Q: What is the target, and how does the starting design sit on it?

A: The target is a DUF1273 domain-containing protein from Eubacteriales, possibly a single domain of it, and the binder is a 64-residue minibinder. All structures and binding effects here are computed, not measured, and may be mistaken.

Target: MNQYACAITGHRPTRFCFGYNEEDPLCQKLKECLLEQFRILHDEKFVRTFFVGGALGVDMWAGEQLLTLRAQTGYEDIKIIVVVPFIGYDSKWPDQSKHRLKKLIQNANDSIVISHSADVSSYKKKELLYGRSCRVHHRCV

Starting design: MSLEGLSREELRARYRNGFYIAQDPRDAEVVAERLMEDLDIELDEESRAEFVAAVARALRRAQQ

This is the structural model for those sequences.
Amino acid sequence: MNQYACAITGHRPTRFCFGYNEEDPLCQKLKECLLEQFRILHDEKFVRTFFVGGALGVDMWAGEQLLTLRAQTGYEDIKIIVVVPFIGYDSKWPDQSKHRLKKLIQNANDSIVISHSADVSSYKKKELLYGRSCRVHHRCV
Amino acid sequence: MSLEGLSREELRARYRNGFYIAQDPRDAEVVAERLMEDLDIELDEESRAEFVAAVARALRRAQQ
């Protein structure tokens, strides 16, 4: 069976005018747009497997929207794979954010840890410089 | 200001800076590269190969 996969990319919260305020109507609209795009990918492009990063912002929102979509009739075949940079990635996050990541991973079909290396110098340097955003300027409309 | 007062063009402009959904077919190397870009991670050759293999295994399990 031909099934396709999709890797989700997107900004951290600080790249949006609303920041961490998810009650903002623009953030709510962004989440609705994510859900609609996943529905289109599923129905029109036959995407069944979605890889999402474990970062806050679009990654987390996308993962949560995918959980919502998978619960709907006709979308139960969606597979969600959460990808985190390293063990303890969320160690300094507020407890609410840690719980979100834990819940996302628990409800996902699979999870992957990218780096097992103890050499974090290059990794931490990139995290500090780009940890809140790595974006492509194409977007859901 | 209400979102209901914004035109479609204004909404698109706000989303223009917002997010990207990358679609990769079943190629584990392409999927892995996109995820490394998203998470701002560079790996040495051995670690990269290990991650590509993990993505490939996850793709195979998802098809079962």

The binder's short strand, from F19 to A22, pairs backbone to backbone with the target around A5, A7 and T9. Its second and third helices lie against a largely hydrophobic face formed by target F51, V83, P85, I112 and I114.

Q: The first round makes the swaps Y15S and D38V. What is the predicted effect on binding?

A: Negative. Binder Y15 rests on target L30, whereas serine finds no steady partner. D38 hydrogen-bonds with the target backbone at G10 and R12, while valine only packs against target A7, and the pose shifts. Either loss could matter. The starting sequence remains the working design.

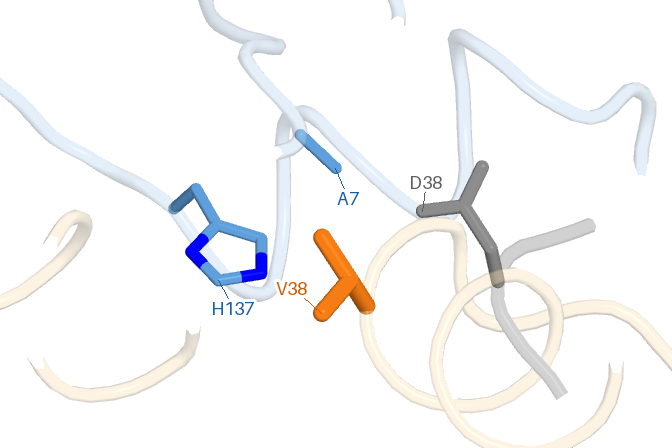
D38V near target A7 and H137, with the old side chain gray, the new one orange and target residues blue. Here and below, any dashes link polar atoms that lie close in one sampled model; the text goes by what most predictions agree on, which may be fewer bonds.

Q: After I21F and L43M, does the binder hold the target more or less avidly?

A: Far less avidly, the prediction says. Binder I21 nestles against target F38 and L41, but phenylalanine meets target A5 instead as the binder moves. Methionine keeps the contact L43 has with target I114, so the bulky ring is the likelier culprit, though the swaps come together.

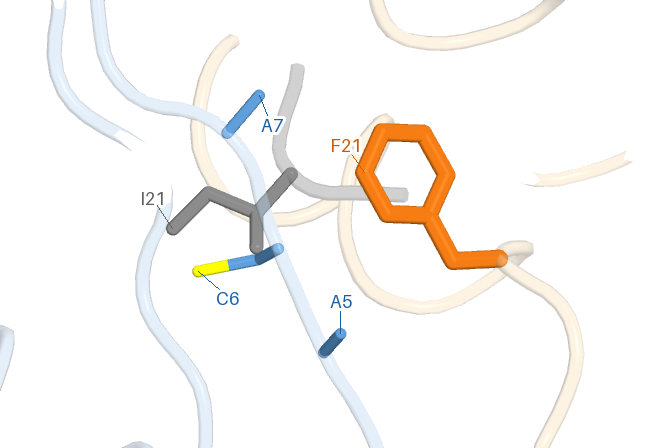
I21F beside target A5, C6 and A7, with the old binder overlaid on the new pose.

Q: Is the E37L and D38F variant a weaker or stronger partner?

A: Much weaker, as modelled. Binder E37 only grazes target C134, and leucine makes no lasting contact. F38 on the binder lies against target A7, I8 and T9 but gives up the aspartate's hydrogen bonds, and binder L39 slips off target V83 and P85. A greasy side chain may suit this polar spot poorly.

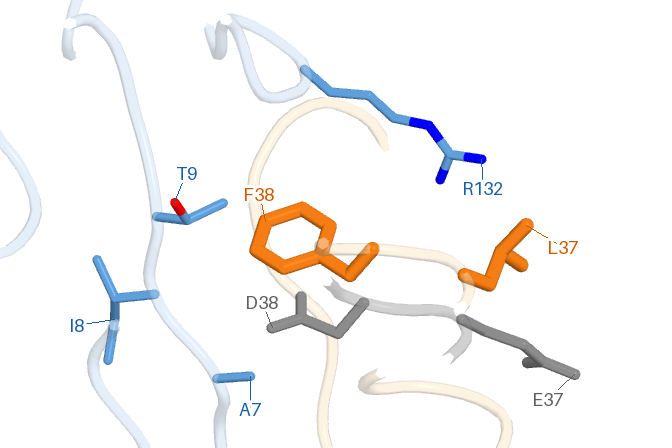
D38F and E37L with target A7, I8, T9 and R132, the old binder overlaid on the new pose.

Q: Are Q23E and A58R expected to enhance or reduce affinity?

A: They are expected to enhance it, and both enter the working design. Binder A58 touches target F51 and I81. Arginine keeps those, reaches target I112, forms a salt bridge with target D110 and hydrogen-bonds to the backbone of target S111. Position 23 trades target V47 for a faint brush with Y4. The arginine is the more plausible source of the gain, but the pose also shifts, bringing binder D38 into a salt bridge with target R12.

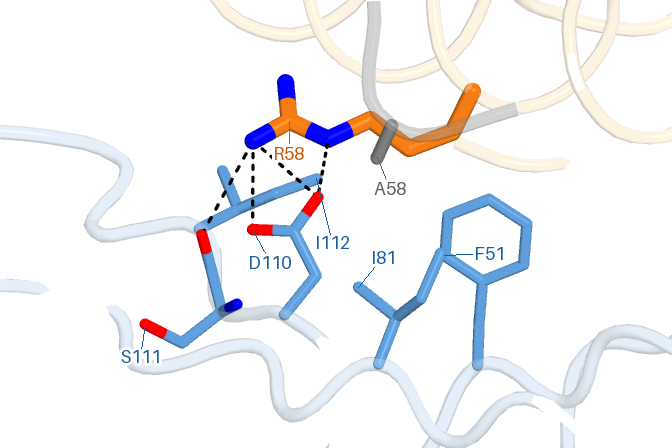
A58R among target F51, I81, D110, S111 and I112.

Q: What effect do L39V and L43M have on predicted binding?

A: A strongly negative one, with no reliable pose. Binder L39 sits against target G53, V83 and P85, and L43 against target I114. Valine is shorter and less comfortable in a helix, which could explain it, but the methionine may contribute.

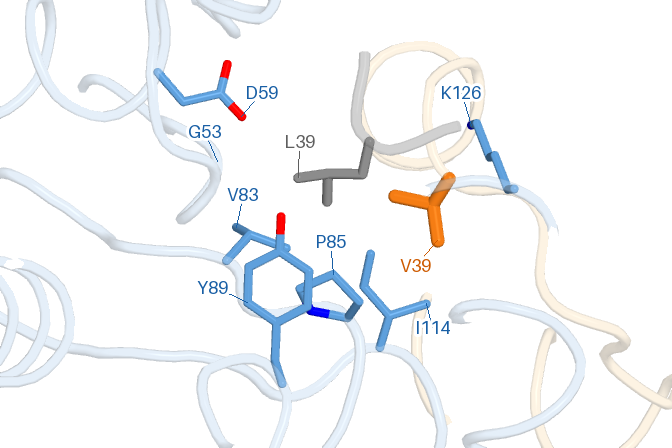
L39V near target G53, V83 and P85.

Q: With I41H, is binding more or less avid?

A: It is predicted to be far less avid, and the binder can't be placed with confidence. Binder I41 leans on target P85. A flat, polar histidine presumably cannot replace that hydrophobic fit.

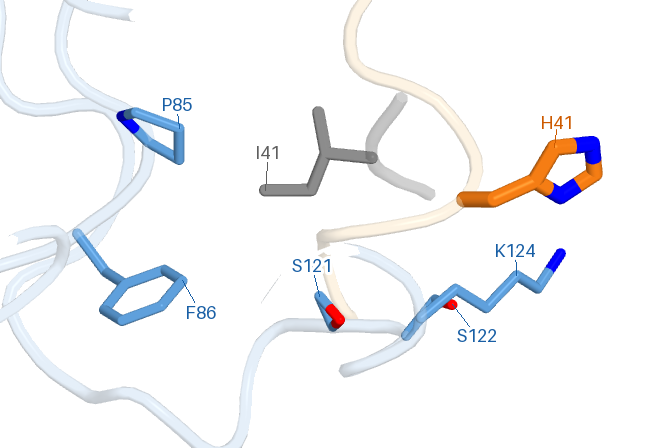
I41H near target P85, F86 and S122, with the variant overlaid on the earlier pose.

Q: Do E23M and S47W make a weaker or stronger partner?

A: Weaker, by prediction. Methionine packs more fully on target Y4 than binder E23 does, and tryptophan reaches target S115 where serine has no steady contact. However, the pose shifts, binder D38 loses its salt bridge with target R12, and binder L39 leaves target G53. The new contacts apparently don't repay those losses.

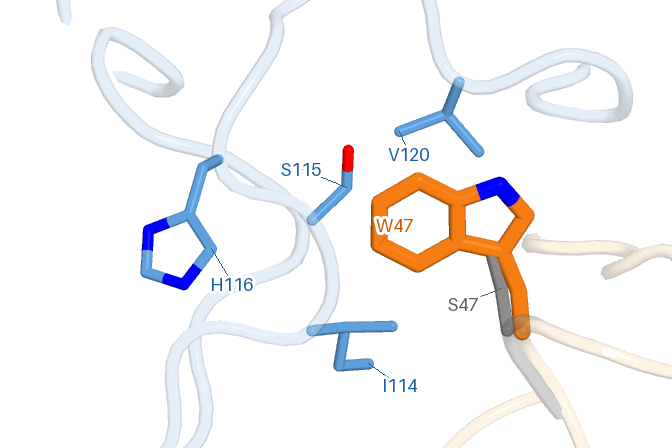
S47W near target I114, S115 and H116.

Q: Should R8Y and L43W enhance or reduce affinity?

A: They are expected to do neither, and aren't kept. Tyrosine gives the previously unengaged binder position 8 contacts with target K29 and C33. Tryptophan extends the leucine's contact with target I114 to P85 and S115. As the binder resettles, it gains hydrogen bonds but loses some packing and the salt bridge to target R12, so the changes may cancel.

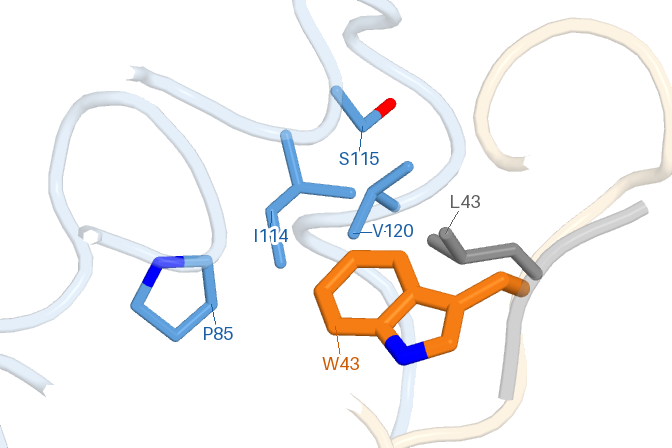
L43W beside target P85, I114, S115 and V120.

Q: And the predicted effect of L39M with D40L?

A: Sharply negative, leaving no trustworthy pose. Binder D40 has no steady contact at this stage, while L39 fits against target G53, V83 and P85. A flexible methionine may fit there less well, though losing the aspartate's charge could also count.

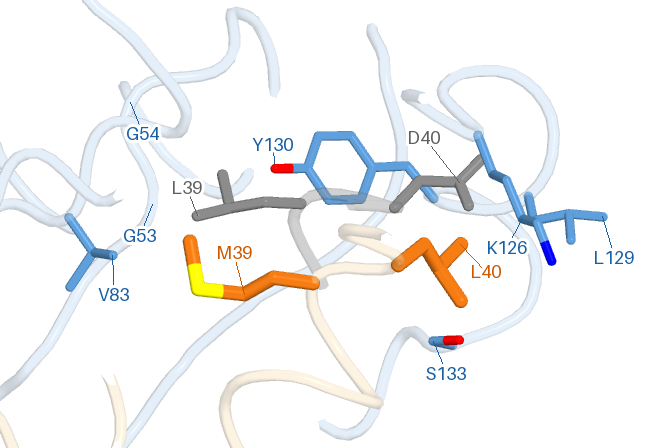
L39M and D40L near target G53, V83, K126 and L129.

Q: After E4I and F19D, does the binder bind more or less avidly?

A: Much less avidly in the prediction, which finds no convincing pose. Binder E4 is free of steady contacts, but F19 now lies against target C6, I8, Q37 and F38. Putting a charge into that mostly hydrophobic site is the probable cause.

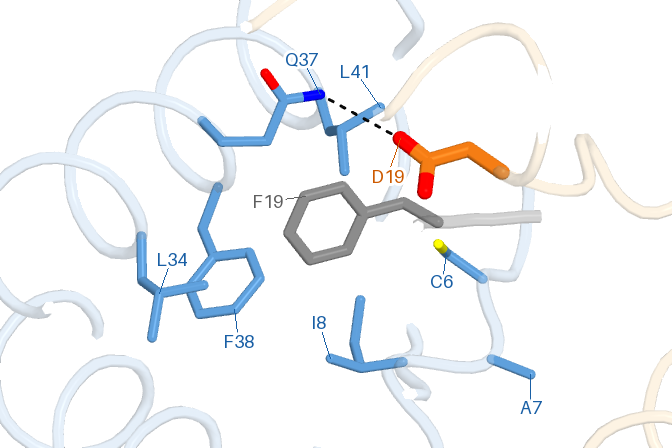
F19D among target C6, I8, Q37, F38 and L41.

Q: Is the variant with D38E and R58N a weaker or stronger partner?

A: It is computed to be far weaker. Glutamate loses the aspartate's salt bridge with target R12 and presses against target D59, a like charge. Asparagine still touches target F51 and I81 but lacks the arginine's links to D110, S111 and I112. Both swaps look costly.

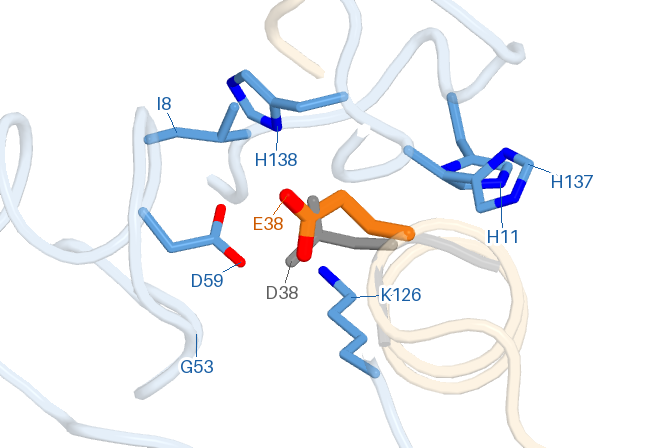
D38E near target H11, G53 and D59.

Q: Is F51I expected to be affinity-enhancing or affinity-reducing?

A: It is expected to be greatly reducing, with no dependable pose. The binder's F51 spans target V83, I112 and I114. Isoleucine is also hydrophobic, so the ring's size and shape seem to be what counts.

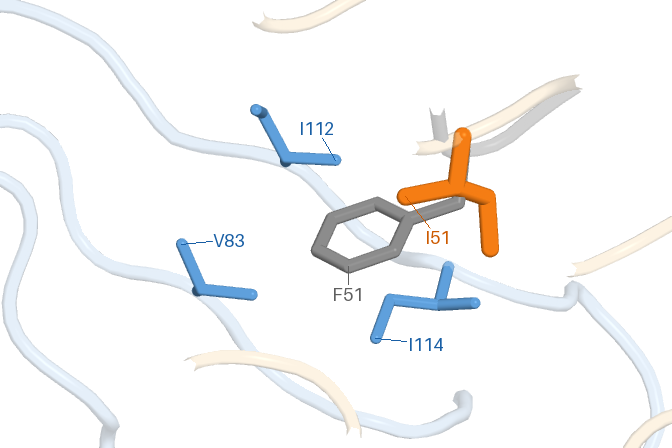
F51I by target V83, I112 and I114, with the variant overlaid on the earlier pose.

Q: How does D38R affect predicted binding?

A: Positively, and it joins the working design. Aspartate pairs with target R12 but sits near the negative target D59. Arginine turns that repulsion into a salt bridge, hydrogen-bonds with the target backbone at T9, H11 and R12, and packs along target I8. This lone swap suggests the site favors a long, positive hydrogen-bond donor, which valine, phenylalanine and glutamate are not.

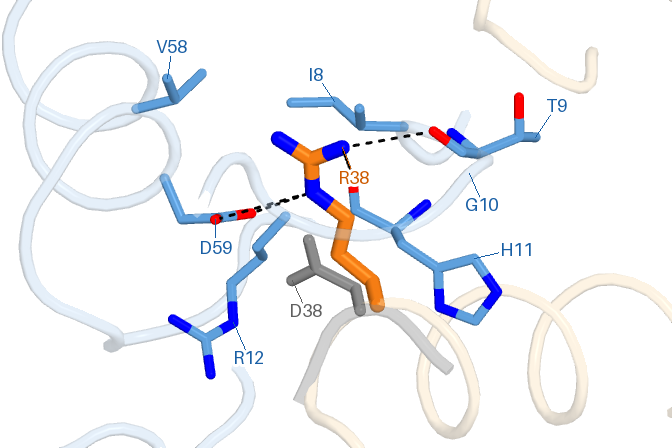
D38R among target I8, T9, H11, R12 and D59.

Q: Does Y20Q make binding more or less avid?

A: Far less avid, as computed. Both residues make the same backbone hydrogen bond to target A7, so direct contacts don't explain it. Binder I21 loses target Y4 and binder R38 loses a hydrogen bond to target R12, so the tyrosine may steady the binder's own structure.

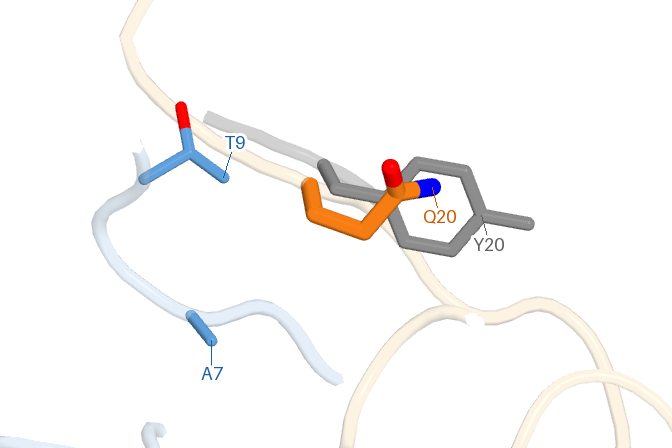
Y20Q beside target A7 and T9.

Q: Do E4R and R16E give a weaker or stronger partner?

A: A stronger one is predicted, and both are carried forward. Binder position 4 has no steady contact either way. R16 lies against target K45, positive beside positive, and glutamate keeps that contact without the repulsion. No salt bridge appears, so relief of the clash is the likeliest reason, though E4R may help indirectly.

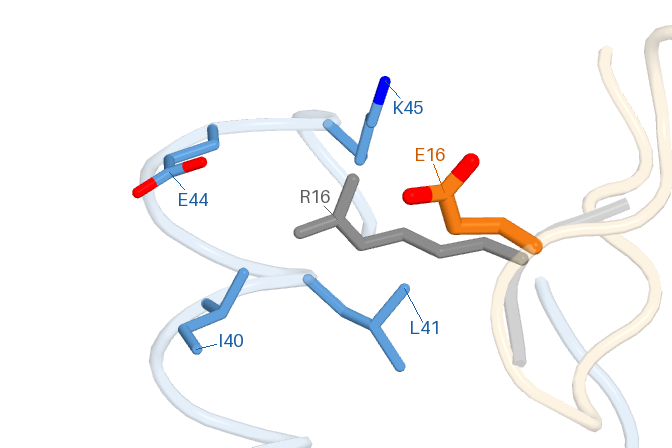
R16E near target L41, E44 and K45.

Q: Is I21T expected to raise or lower affinity?

A: It is expected to lower it greatly. Binder I21 now packs against target Y4, L41 and K45, and the smaller, more polar threonine keeps only Y4. The pose shifts, and binder G18 loses its backbone pairing with target T9. Together with the phenylalanine round, this suggests a site suited to a mid-sized aliphatic side chain.

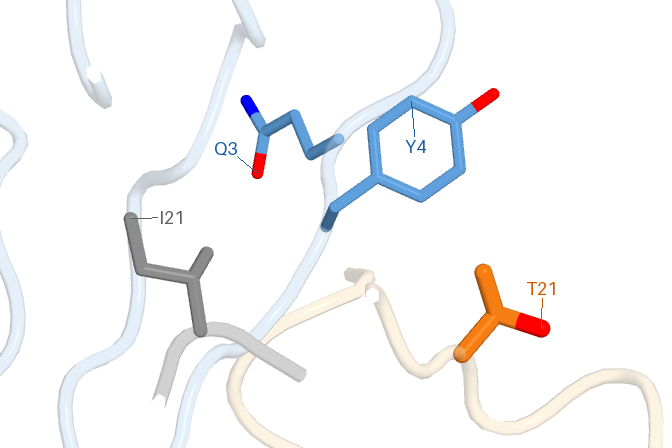
I21T near target Q3 and Y4, with the old binder overlaid on the new pose.

Q: What is the modelled effect of D40P and V55S?

A: Heavily negative, and the pose becomes uncertain. Binder D40 by now has a salt bridge with target K126 and a backbone hydrogen bond with target K124. Proline has neither the charge nor a backbone NH. Serine also replaces V55, a hydrophobic contact with target F51, so either swap could be responsible.

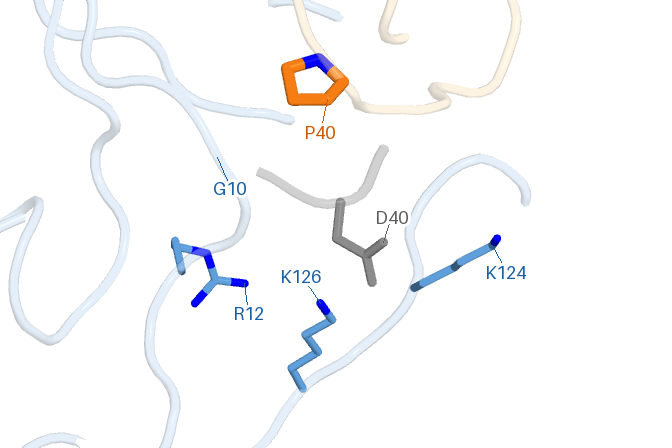
D40P near target R12, K124 and K126, with the variant overlaid on the earlier pose.

Q: After R38E and E50P, is the target bound more or less avidly?

A: Much less avidly, the prediction suggests. Glutamate drops the arginine's hydrogen bonds and salt bridge and again faces the like charge of target D59. Binder position 50 has no steady contact before or after, but proline may disrupt its helix.

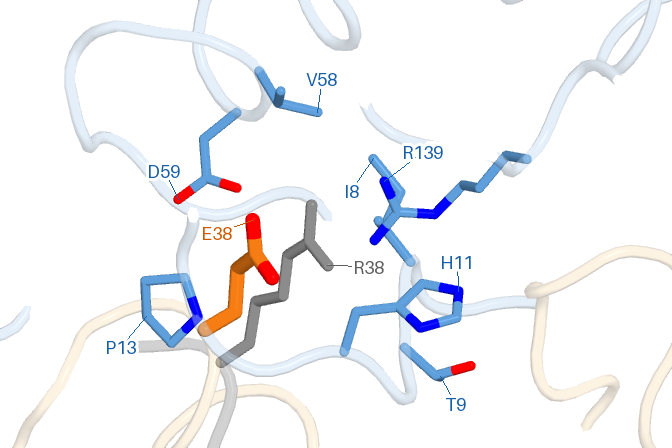
R38E near target I8, T9, H11 and D59.

Q: Is the F19A and E23D variant a weaker or stronger partner?

A: Far weaker, as predicted. Binder F19 fills a site lined by target I8, Q37, F38, L41 and V141, whereas alanine only skims target C6, A7 and T9. Binder R38 also loses some contacts. Position 23 stays on target Y4, so the missing ring is the likely cause.

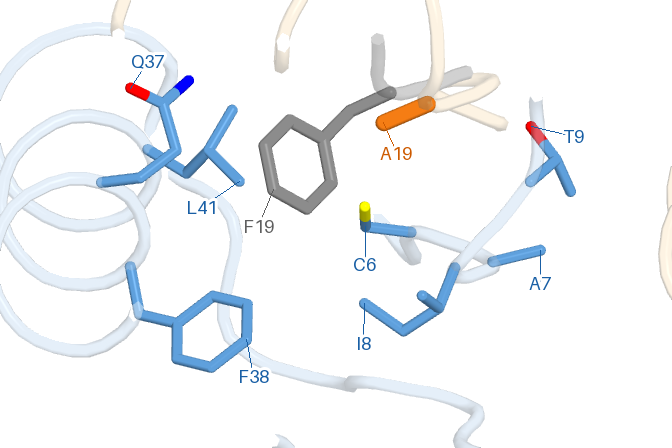
F19A among target C6, I8, Q37, F38 and L41.

Q: Which design is best overall?

A: The one carrying E4R, R16E, Q23E, D38R and A58R. Its predicted binding is far better than the starting design's, and its interface is modelled with confidence.

Final design: MSLRGLSREELRARYENGFYIAEDPRDAEVVAERLMERLDIELDEESRAEFVAAVARRLRRAQQ

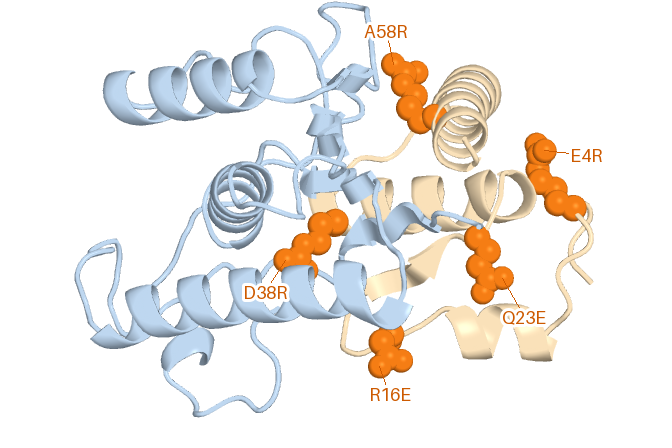
The whole final complex, with the target pale blue, the binder pale orange and side chains that differ from the start as orange spheres.

Q: What does this target want from a binder?

A: The predictions favor a strand paired with target A5, A7 and T9, with a large aromatic at binder 19 and isoleucine at 21 covering the patch around target F38 and L41, and tyrosine kept at 20. On the face around target V83, P85 and I114, they favor leucine at binder 39, isoleucine at 41 and phenylalanine at 51, with a hydrophobic residue at 43 and valine at 55 against target F51.

They also favor complementary charges, most clearly arginine at binder 38 for target D59 and the nearby backbone. Paired swaps point to arginine at 58 for target D110, glutamate at 16 beside target K45, and aspartate at 40 for target K126.

They disfavor like charges facing each other, smaller or polar replacements for the hydrophobic anchors, and probably prolines at binder 40 or 50. Extra bulk at the edges brings no predicted gain in these rounds, where it comes with the loss of existing contacts.